Antibody Fv Design against a TonB C-terminal Domain-Containing Protein

The target is the TonB C-terminal domain-containing protein from Sphaerotilaceae, and the binder is an antibody Fv. Residues are numbered sequentially along each chain; the prefixes H: and L: mark the binder's heavy and light chains, and target residues are named as such.

Target sequence: MFERNKGAIYALYNRALREDPSLQGKVVLELKIAPAGDVVGVRIVSSELHASELEGKLLARVRQFDFGAKDVEQMVVSWPVDFLPS

Starting design, the first baseline: VH: EVQLVESGGGLVQPGGSLRLSCAASGFTVSSYDMNWVRQAPGKGLEWVSYIEDGSSSTYYADSVKGRFTISRDNAKNSLYLQMNSLRAEDTAVYYCARLTEYRSYSNSSFVMAYWGQGTLVTVSS VL: DIVMTQSPLSLPVTPGEPASISCRSSQSLLFQKFMILLDWYLQKPGQSPQLLIYLASKRASGVPDRFSGSGSGTDFTLKISRVEAEDVGVYYCMQNLKLFTFGQGTRLEIK

In silico complex, binder last:
């Protein structure tokens, strides 16, 4: 599910590192996914980033993801992301 | 249709100043990271400057830091490069380029997918 | 700073034959263990640069499948399986890990 979209998350991280090379840590996102596969809710459950600008961009980008139609009602899923030091 | 048109190039003496413009159409300039890339006559490409979407964060190659300033004017949908204390080695064609997110299956990268036609700056006595 | 070094700098080829261009970075371009932040651009005579390859191996839209990119870490290759006259121009690799740095360019010519 998340593998197809993780590159977009890390591309935003790479951009953020240009301003603050010290950014790193774990973030847990919670997504609400409609039966049509569109994201209808996203929030940060926890974050080690301490970087509100990057966190805002992550939320906005994840709202644009499409997971494809499902034969189920709305899903609530957890997505742990690890931003590794470079 | 995405289009980028550079202007403002010309002949200038060493120590002089020049402002380049890049008029954007088919997209909102503040929604994308924007770059200047230059190419000296008969030479390769050199990245010069970059401004982030939605913010004032700016970045410069070491060769131009302190002399060049990138900016944009959202009302005119345009990108600018203010070049001061010009040197002979700044002689080049200057391109503006838009960073665009390209996705491939599980990956994503921001690439310079759209380029203008360039404007020539000649710094000569 | 990341230095990008291309070889050869001049590449004369016979039409219909394969071509191979090497690019080396002074440090690894592998990001987060899976993203290879290396792009290839072509500048045809009298034209602005155009994107060919991104993420080391992914062809941009409209790029013919005779172009392929490969490599990881610090060593990268662009291959043209069968060179055509329209392929002449200067090929640049560019690192996309720490801002942007282009290689010196490889001029591909028909001999």
């Amino acid at each position: 599910m998340f593998e197809r979209n993780k590159g977009a998350i890390y591309a935003l991280y790479n951009r953020a590192l240009r301003e603050d090379p010290s950014l790193q840590g774990k973030v847990v996102l919670e997504l609400k996914i409609a039966p049509a596969g569109d994201v209808v809710g996203v929030r940060i459950v926890s974050s080690e980033l301490h970087a509100s600008e990057l966190e805002g961009k992550l939320l906005a980008r994840v709202r644009q993801f499409d997971f494809g139609a499902k034969d189920v009602e709305q899903m609530v899923v957890s997505w742990p992301v690890d931003f590794l030091p470079s | 249709e995405v289009q980028l048109v550079e202007s403002g190039g010309g002949l200038v003496q060493p120590g002089g100043s020049l402002r380049l413009s890049c008029a954007a159409s088919g997209f909102t300039v503040s929604s994308y990271d924007m770059n200047w890339v230059r190419q000296a006559p008969g030479k390769g490409l050199e990245w010069v400057s970059y401004i982030e979407d939605g913010s004032s964060s700016t970045y410069y190659a070491d060769s131009v830091k302190g002399r060049f300033t990138i900016s944009r004017d959202n009302a005119k949908n345009s990108l600018y490069l203010q070049m001061n204390s010009l040197r002979a080695e700044d002689t080049a064609v200057y391109y503006c380029a838009r960073l665009t997110e390209y996705r491939s299956y599980s990956n994503s990268s921001f690439v310079m997918a759209y380029w203008g036609q360039g404007t020539l700056v000649t710094v000569s006595s | 700073d990341i230095v990008m070094t291309q070889s050869p700098l001049s590449l004369p080829v016979t039409p219909g034959e394969p071509a191979s261009i090497s690019c080396r970075s002074s440090q690894s371009l592998l990001f987060q263990k899976f993203m290879i932040l290396l792009d290839w651009y072509l500048q045809k005579p009298g034209q602005s640069p155009q994107l060919l390859i991104y993420l080391a191996s992914k062809r941009a839209s409209g790029v013919p499948d005779r172009f392929s990119g490969s490599g990881s870490g610090t060593d990268f290759t662009l291959k043209i399986s069968r060179v055509e006259a329209e392929d002449v121009g200067v090929y640049y690799c560019m690192q996309n890990l720490k801002l942007f740095t282009f290689g010196q360019g490889t001029r591909l010519e028909i001999k």

Every structure and every binding effect described here is computed; none has been measured.

1. Design 1 makes the edit H:Tyr50→Lys in CDR-H2, one of the heavy chain's binding loops. In the baseline, H:Tyr50 packs against target Arg18 and hydrogen-bonds to it, so one side chain supplies both an aromatic surface and a polar group. By the model's reckoning, the H:Tyr50→Lys variant is a much weaker binder than the baseline, which therefore stays as it was. The model does not settle on a trustworthy bound arrangement for this variant, so there are no new contacts to read. A likely reason is charge: lysine is positive, as is the arginine that the tyrosine was touching, and it has no aromatic ring to offer in compensation.

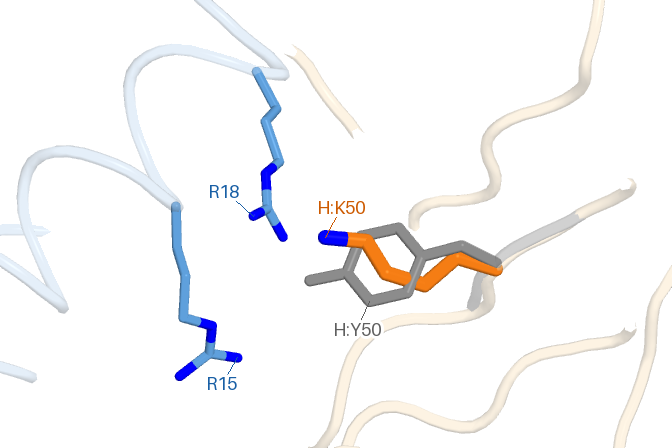
Close-up of H:Tyr50→Lys, with the variant laid onto the earlier design's pose, and target residues Arg15 and Arg18; the old side chain is gray, the new one orange and the target's residues blue. The close-ups each come from a single predicted structure, whose polar contacts are dashed; the text counts only contacts that most of the models share.

2. Design 2 makes the edit H:Ser109→Phe in CDR-H3. The serine is small and polar, and in the baseline it has no steady contact with the target. As long as H:Ser109→Phe is included, the binder is predicted to outbind the baseline. The edit is kept, and the baseline now carries H:Phe109. The new side chain packs against target Ala11 and Asn14. The gain probably comes from size and hydrophobicity: phenylalanine can cover target surface that serine leaves untouched.

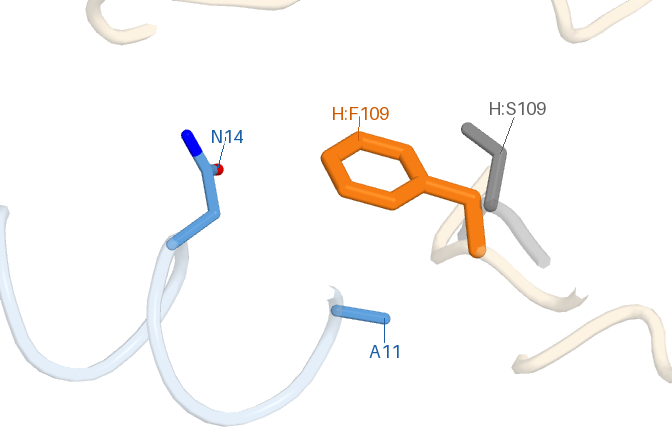
Close-up of H:Ser109→Phe, with target residues Ala11 and Asn14.

3. Design 3 turns to the light chain with the edit L:Leu99→Phe in CDR-L3. In the baseline, L:Leu99 packs against target Arg18, the same arginine that H:Tyr50 engages from the heavy chain. The predicted outcome of L:Leu99→Phe is a strongly destabilized complex with the target, and the edit is dropped. No reliable bound arrangement emerges for the variant, so its contacts cannot be compared with those of leucine. One possibility is that the bulkier ring does not fit in this version of the binder, but the prediction does not show this directly.

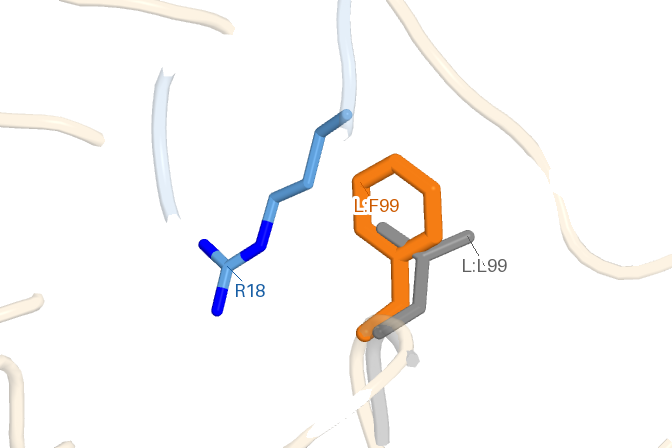
Close-up of L:Leu99→Phe, with the variant laid onto the earlier design's pose, and target residue Arg18.

4. Design 4 makes the edit H:Ser106→Asp in CDR-H3. In the baseline, H:Ser106 makes only slight contact with target Glu3 and Arg4, two residues of opposite charge. In silico, H:Ser106→Asp should raise affinity for the target. The edit is kept, so the baseline now carries H:Asp106 alongside H:Phe109. The aspartate's own contact is no more than a light touch on target Glu3, which does not explain the improvement. Its negative charge may be favored by the positive charge of nearby target Arg4, but that remains a tentative inference.

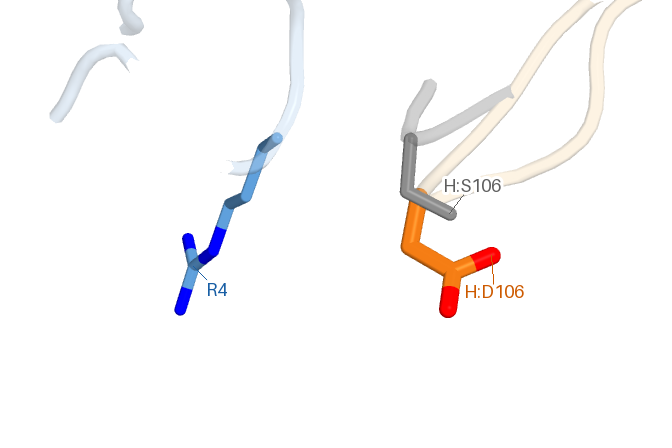
Close-up of H:Ser106→Asp, with target residue Arg4.

5. Design 5 makes the edit L:Leu97→Trp in CDR-L3. Here the baseline residue contributes through its backbone, which hydrogen-bonds to target Asn14, rather than through its leucine side chain. By the model's reckoning, the L:Leu97→Trp variant is about as good a binder as the baseline, and the baseline is left unchanged. The backbone hydrogen bond survives, and the tryptophan also packs against target Ser86, the last residue of the target sequence. Serine is small and polar, so it probably offers a large aromatic ring little to gain.

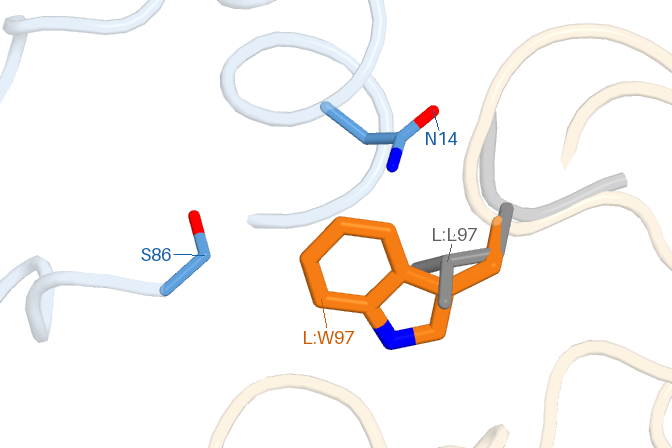
Close-up of L:Leu97→Trp, with target residues Asn14 and Ser86.

6. Design 6 makes the edit H:Glu101→Phe in CDR-H3. In the baseline, H:Glu101 forms a salt bridge, a pairing of opposite charges, with target Arg61. As long as H:Glu101→Phe is included, the binder is predicted to underperform the baseline by a wide margin, so the glutamate stays. The phenylalanine packs against target Gly56 and Lys57, and the binder as a whole sits differently on the target. The likely cost is the lost charge pairing, since phenylalanine has no negative charge to offer Arg61.

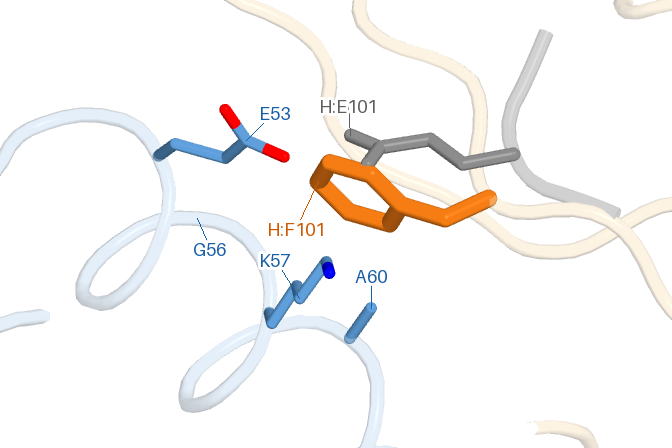
Close-up of H:Glu101→Phe, with the old binder laid onto the new pose, and target residues Glu53, Gly56, Lys57 and Ala60.

7. Design 7 makes the edit H:Arg103→Phe, also in CDR-H3. In the baseline, H:Arg103 lies close to target Arg61, placing two positive charges near each other. The predicted outcome of H:Arg103→Phe is a complex with the target that is essentially unchanged in stability, and the arginine is retained. The phenylalanine removes the like-charge contact and packs against target Arg4 instead. Both changes look favorable on paper, yet no net gain is predicted, and the contacts do not show what offsets them.

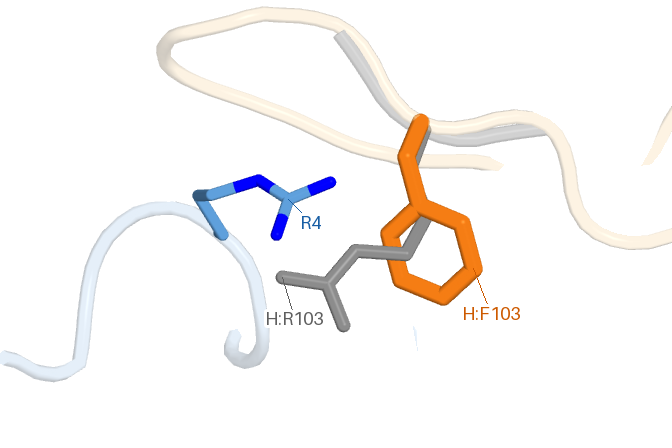
Close-up of H:Arg103→Phe, with the old binder laid onto the new pose, and target residue Arg4.

8. Design 8 makes the edit H:Leu99→Glu at the start of CDR-H3. The leucine has no steady contact with the target in the baseline. In silico, H:Leu99→Glu should raise affinity for the target. The edit is kept, and the baseline now carries H:Phe109, H:Asp106 and H:Glu99. The glutamate forms a salt bridge with target Arg18, and L:Phe100 now packs against the same arginine. Opposite charge is the probable reason: a negative side chain suits this arginine in a way that leucine cannot.

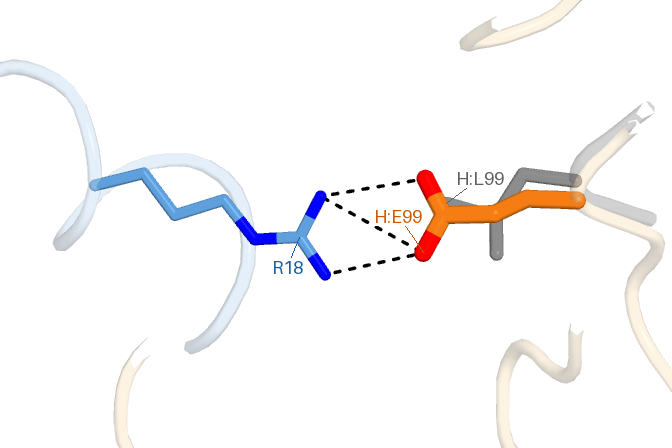
Close-up of H:Leu99→Glu, with target residue Arg18.

9. Design 9 makes the edit L:Leu99→Phe, the same change as in design 3, now on a baseline that also contains H:Asp106 and H:Glu99. L:Leu99 again packs against target Arg18 beforehand. By the model's reckoning, the L:Leu99→Phe variant is a stronger binder than the baseline, and the edit joins the other three. The phenylalanine keeps the packing on Arg18. Elsewhere, L:Asn96 gains a hydrogen bond to target Arg15, while H:Asp33 loses its salt bridge with that residue. An aromatic ring can suit a positively charged arginine, but design 3 shows that the outcome depends on the rest of the binder. Nothing isolates which of the two intervening edits, if either, makes the difference.

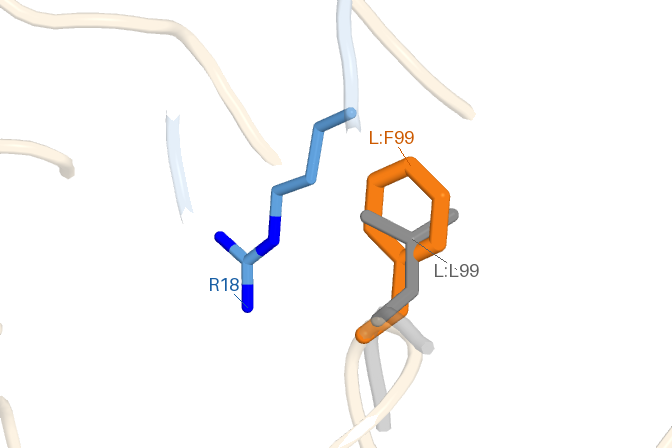
Close-up of L:Leu99→Phe, with target residue Arg18.

10. Design 10 makes the edit H:Ser57→Leu in CDR-H2. In the baseline, H:Ser57 only grazes target Glu19. As long as H:Ser57→Leu is included, the binder is predicted to track the baseline closely, and the serine stays. The leucine packs against Glu19. Around it, H:Asp33 gains a salt bridge with target Arg18, the side chain of H:Tyr59 a hydrogen bond to the backbone of Arg18, and H:Arg103 a hydrogen bond to target Gln64, while H:Tyr50 loses its hydrogen bond to Arg18. A greasy side chain against a charged glutamate probably earns little.

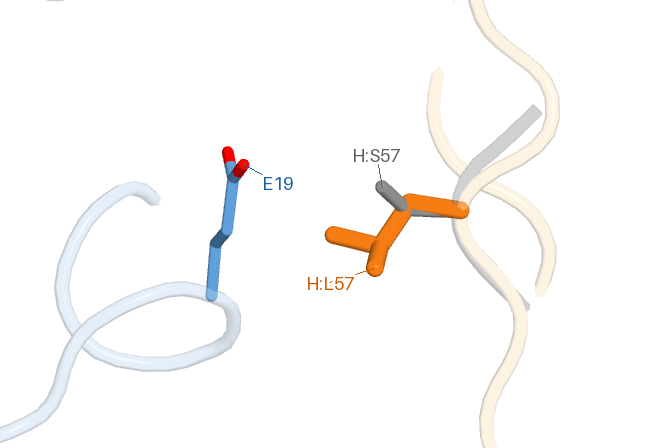
Close-up of H:Ser57→Leu, with target residue Glu19.

11. Design 11 returns to CDR-H3 with the edit H:Asp106→Gln. The aspartate, in place since design 4, lightly touches target Glu3 and Arg4. The predicted outcome of H:Asp106→Gln is a destabilized complex with the target, so the aspartate is retained. The glutamine grazes only Arg4. Target Arg15 loses its salt bridge with H:Glu99 and its hydrogen bond with the backbone of H:Phe110, and pairs with H:Asp33 and H:Asp53 instead; H:Asp33 also pairs with target Arg18. H:Ser108 loses its hydrogen bond to the backbone of target Ala8. Glutamine is neutral, so the missing negative charge near Arg4 may matter, in keeping with design 4.

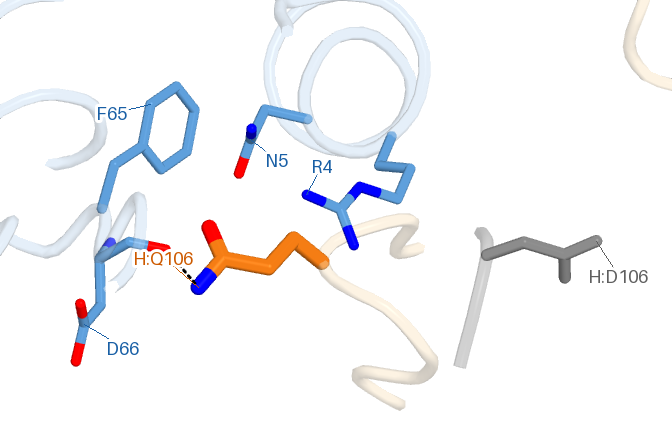
Close-up of H:Asp106→Gln, with the old binder laid onto the new pose, and target residues Arg4, Asn5, Phe65 and Asp66.

12. Design 12 makes the edit H:Ser108→Arg in CDR-H3. The serine's side chain hydrogen-bonds to the backbone of target Ala8. In silico, H:Ser108→Arg should sharply lower affinity for the target, and the baseline keeps its serine. The arginine hydrogen-bonds to target Asn5 and packs against Ala8, but it also comes close to target Arg61, and L:Phe34 loses its packing on target Gly7. The likely problem is a long, positively charged side chain placed near another positive charge, where a small polar one had fitted.

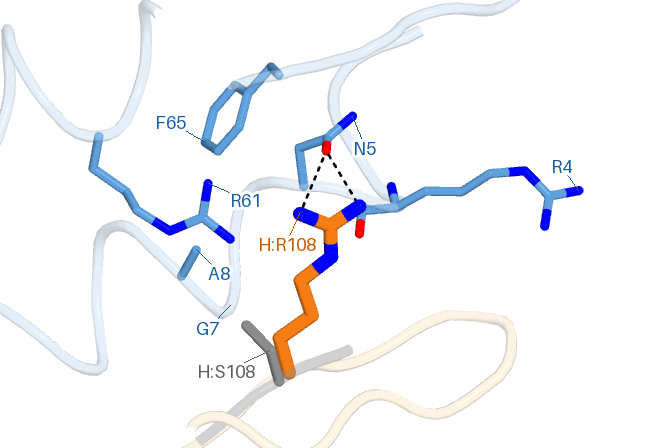
Close-up of H:Ser108→Arg, with target residues Arg4, Asn5, Gly7, Ala8, Arg61 and Phe65.

13. Design 13 makes the edit L:Phe31→Asn in CDR-L1. In the baseline, L:Phe31 packs against four target residues: Tyr10, Tyr13, Asn14 and Leu17. By the model's reckoning, the L:Phe31→Asn variant is a far weaker binder than the baseline, which remains in place. The model finds no bound arrangement that it can support with confidence, so no replacement contacts can be described. Asparagine is smaller and polar, and it probably cannot replace the broad hydrophobic contact that the aromatic ring provides.

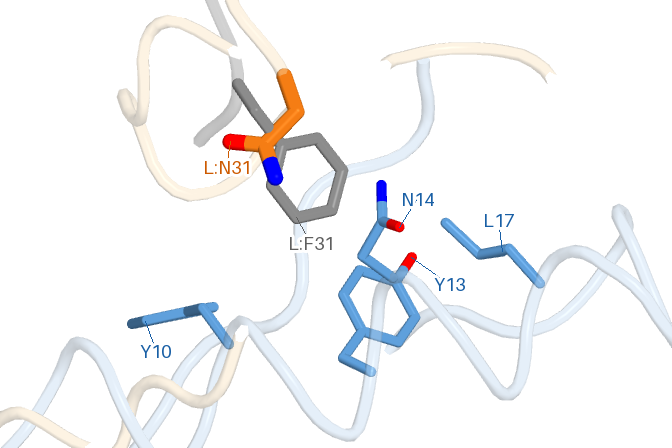
Close-up of L:Phe31→Asn, with the variant laid onto the earlier design's pose, and target residues Tyr10, Tyr13, Asn14 and Leu17.

14. Design 14 tests the same position with the edit L:Phe31→Leu, again replacing a ring that packs against target Tyr10, Tyr13, Asn14 and Leu17. As long as L:Phe31→Leu is included, the binder is predicted to underperform the baseline, and the phenylalanine stays. The leucine still packs against Tyr10 and Asn14, but not Tyr13 or Leu17. Target Arg15 loses its contacts with H:Glu99, the backbone of H:Phe110 and L:Asn96, and gains salt bridges with H:Asp33 and H:Asp53; H:Asp33 also pairs with target Arg18. Leucine is hydrophobic but smaller than phenylalanine and not aromatic, which probably explains the reduced packing.

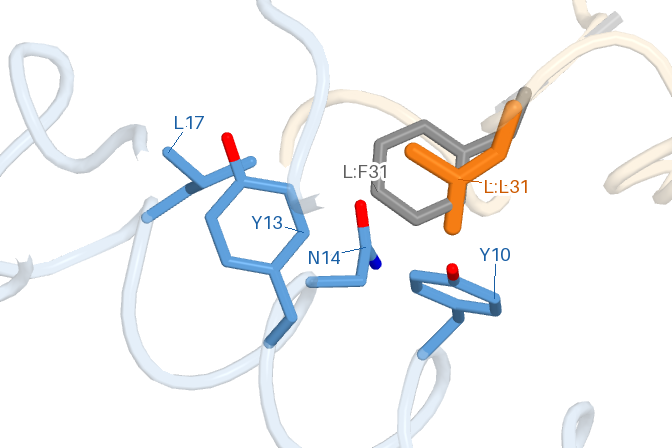
Close-up of L:Phe31→Leu, with target residues Tyr10, Tyr13, Asn14 and Leu17.

15. Design 15 makes the edit H:Tyr105→Gly in CDR-H3. In the baseline, H:Tyr105 packs against target Arg4. The predicted outcome of H:Tyr105→Gly is a destabilized complex with the target, and the tyrosine is kept. The glycine makes only marginal contact with Arg4, although H:Asp106 now packs there. Target Arg15 again loses its contacts with H:Glu99, the backbone of H:Phe110 and L:Asn96, and gains a salt bridge with H:Asp33. Glycine has no side chain to cover the arginine, which is the simplest explanation for the loss.

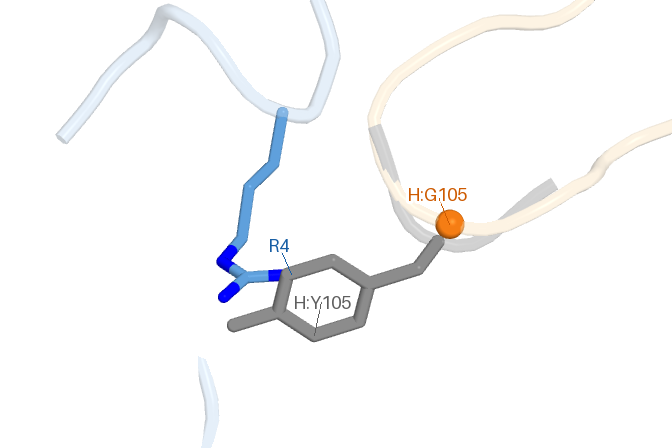
Close-up of H:Tyr105→Gly, with target residue Arg4.

The best design overall is the one reached at design 9. It carries H:Ser109→Phe, H:Ser106→Asp, H:Leu99→Glu and L:Leu99→Phe, and it is predicted to bind far more strongly than the starting design.

Final design: VH: EVQLVESGGGLVQPGGSLRLSCAASGFTVSSYDMNWVRQAPGKGLEWVSYIEDGSSSTYYADSVKGRFTISRDNAKNSLYLQMNSLRAEDTAVYYCARETEYRSYDNSFFVMAYWGQGTLVTVSS VL: DIVMTQSPLSLPVTPGEPASISCRSSQSLLFQKFMILLDWYLQKPGQSPQLLIYLASKRASGVPDRFSGSGSGTDFTLKISRVEAEDVGVYYCMQNLKFFTFGQGTRLEIK

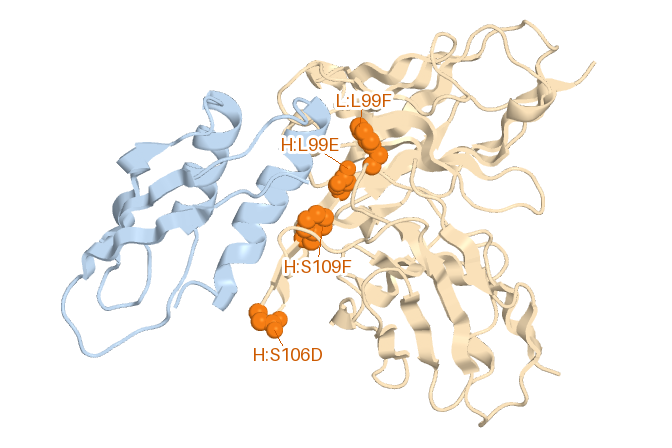
The whole final complex, with the target in pale blue, the binder in pale orange and the side chains that differ from the start shown as orange spheres.

What this target wants from a binder, as far as the predictions show, is negative charge for its arginines and aromatic surface for the helix that carries Tyr10, Tyr13 and Leu17. They favor glutamate at H:99, facing target Arg18 and Arg15, and at H:101, facing Arg61. Aspartate at H:106 is favored over both serine and glutamine, though its contacts are too slight to say why with confidence. Aromatic residues are favored at H:109, against Ala11 and Asn14; at H:105, against Arg4; and at L:31, where leucine is predicted to be worse than phenylalanine and asparagine much worse. Tyrosine at H:50 is favored over lysine, the only alternative tried. Phenylalanine at L:99 is favored only in the later background, so it is best judged together with its neighbors. Serine suits H:108, where arginine is predicted to be costly. H:57, H:103 and L:97 tolerate the single changes tried, with no clear gain. The main thing to avoid is new positive charge near target Arg18 or Arg61, followed by the loss of aromatic packing at L:31 and H:105.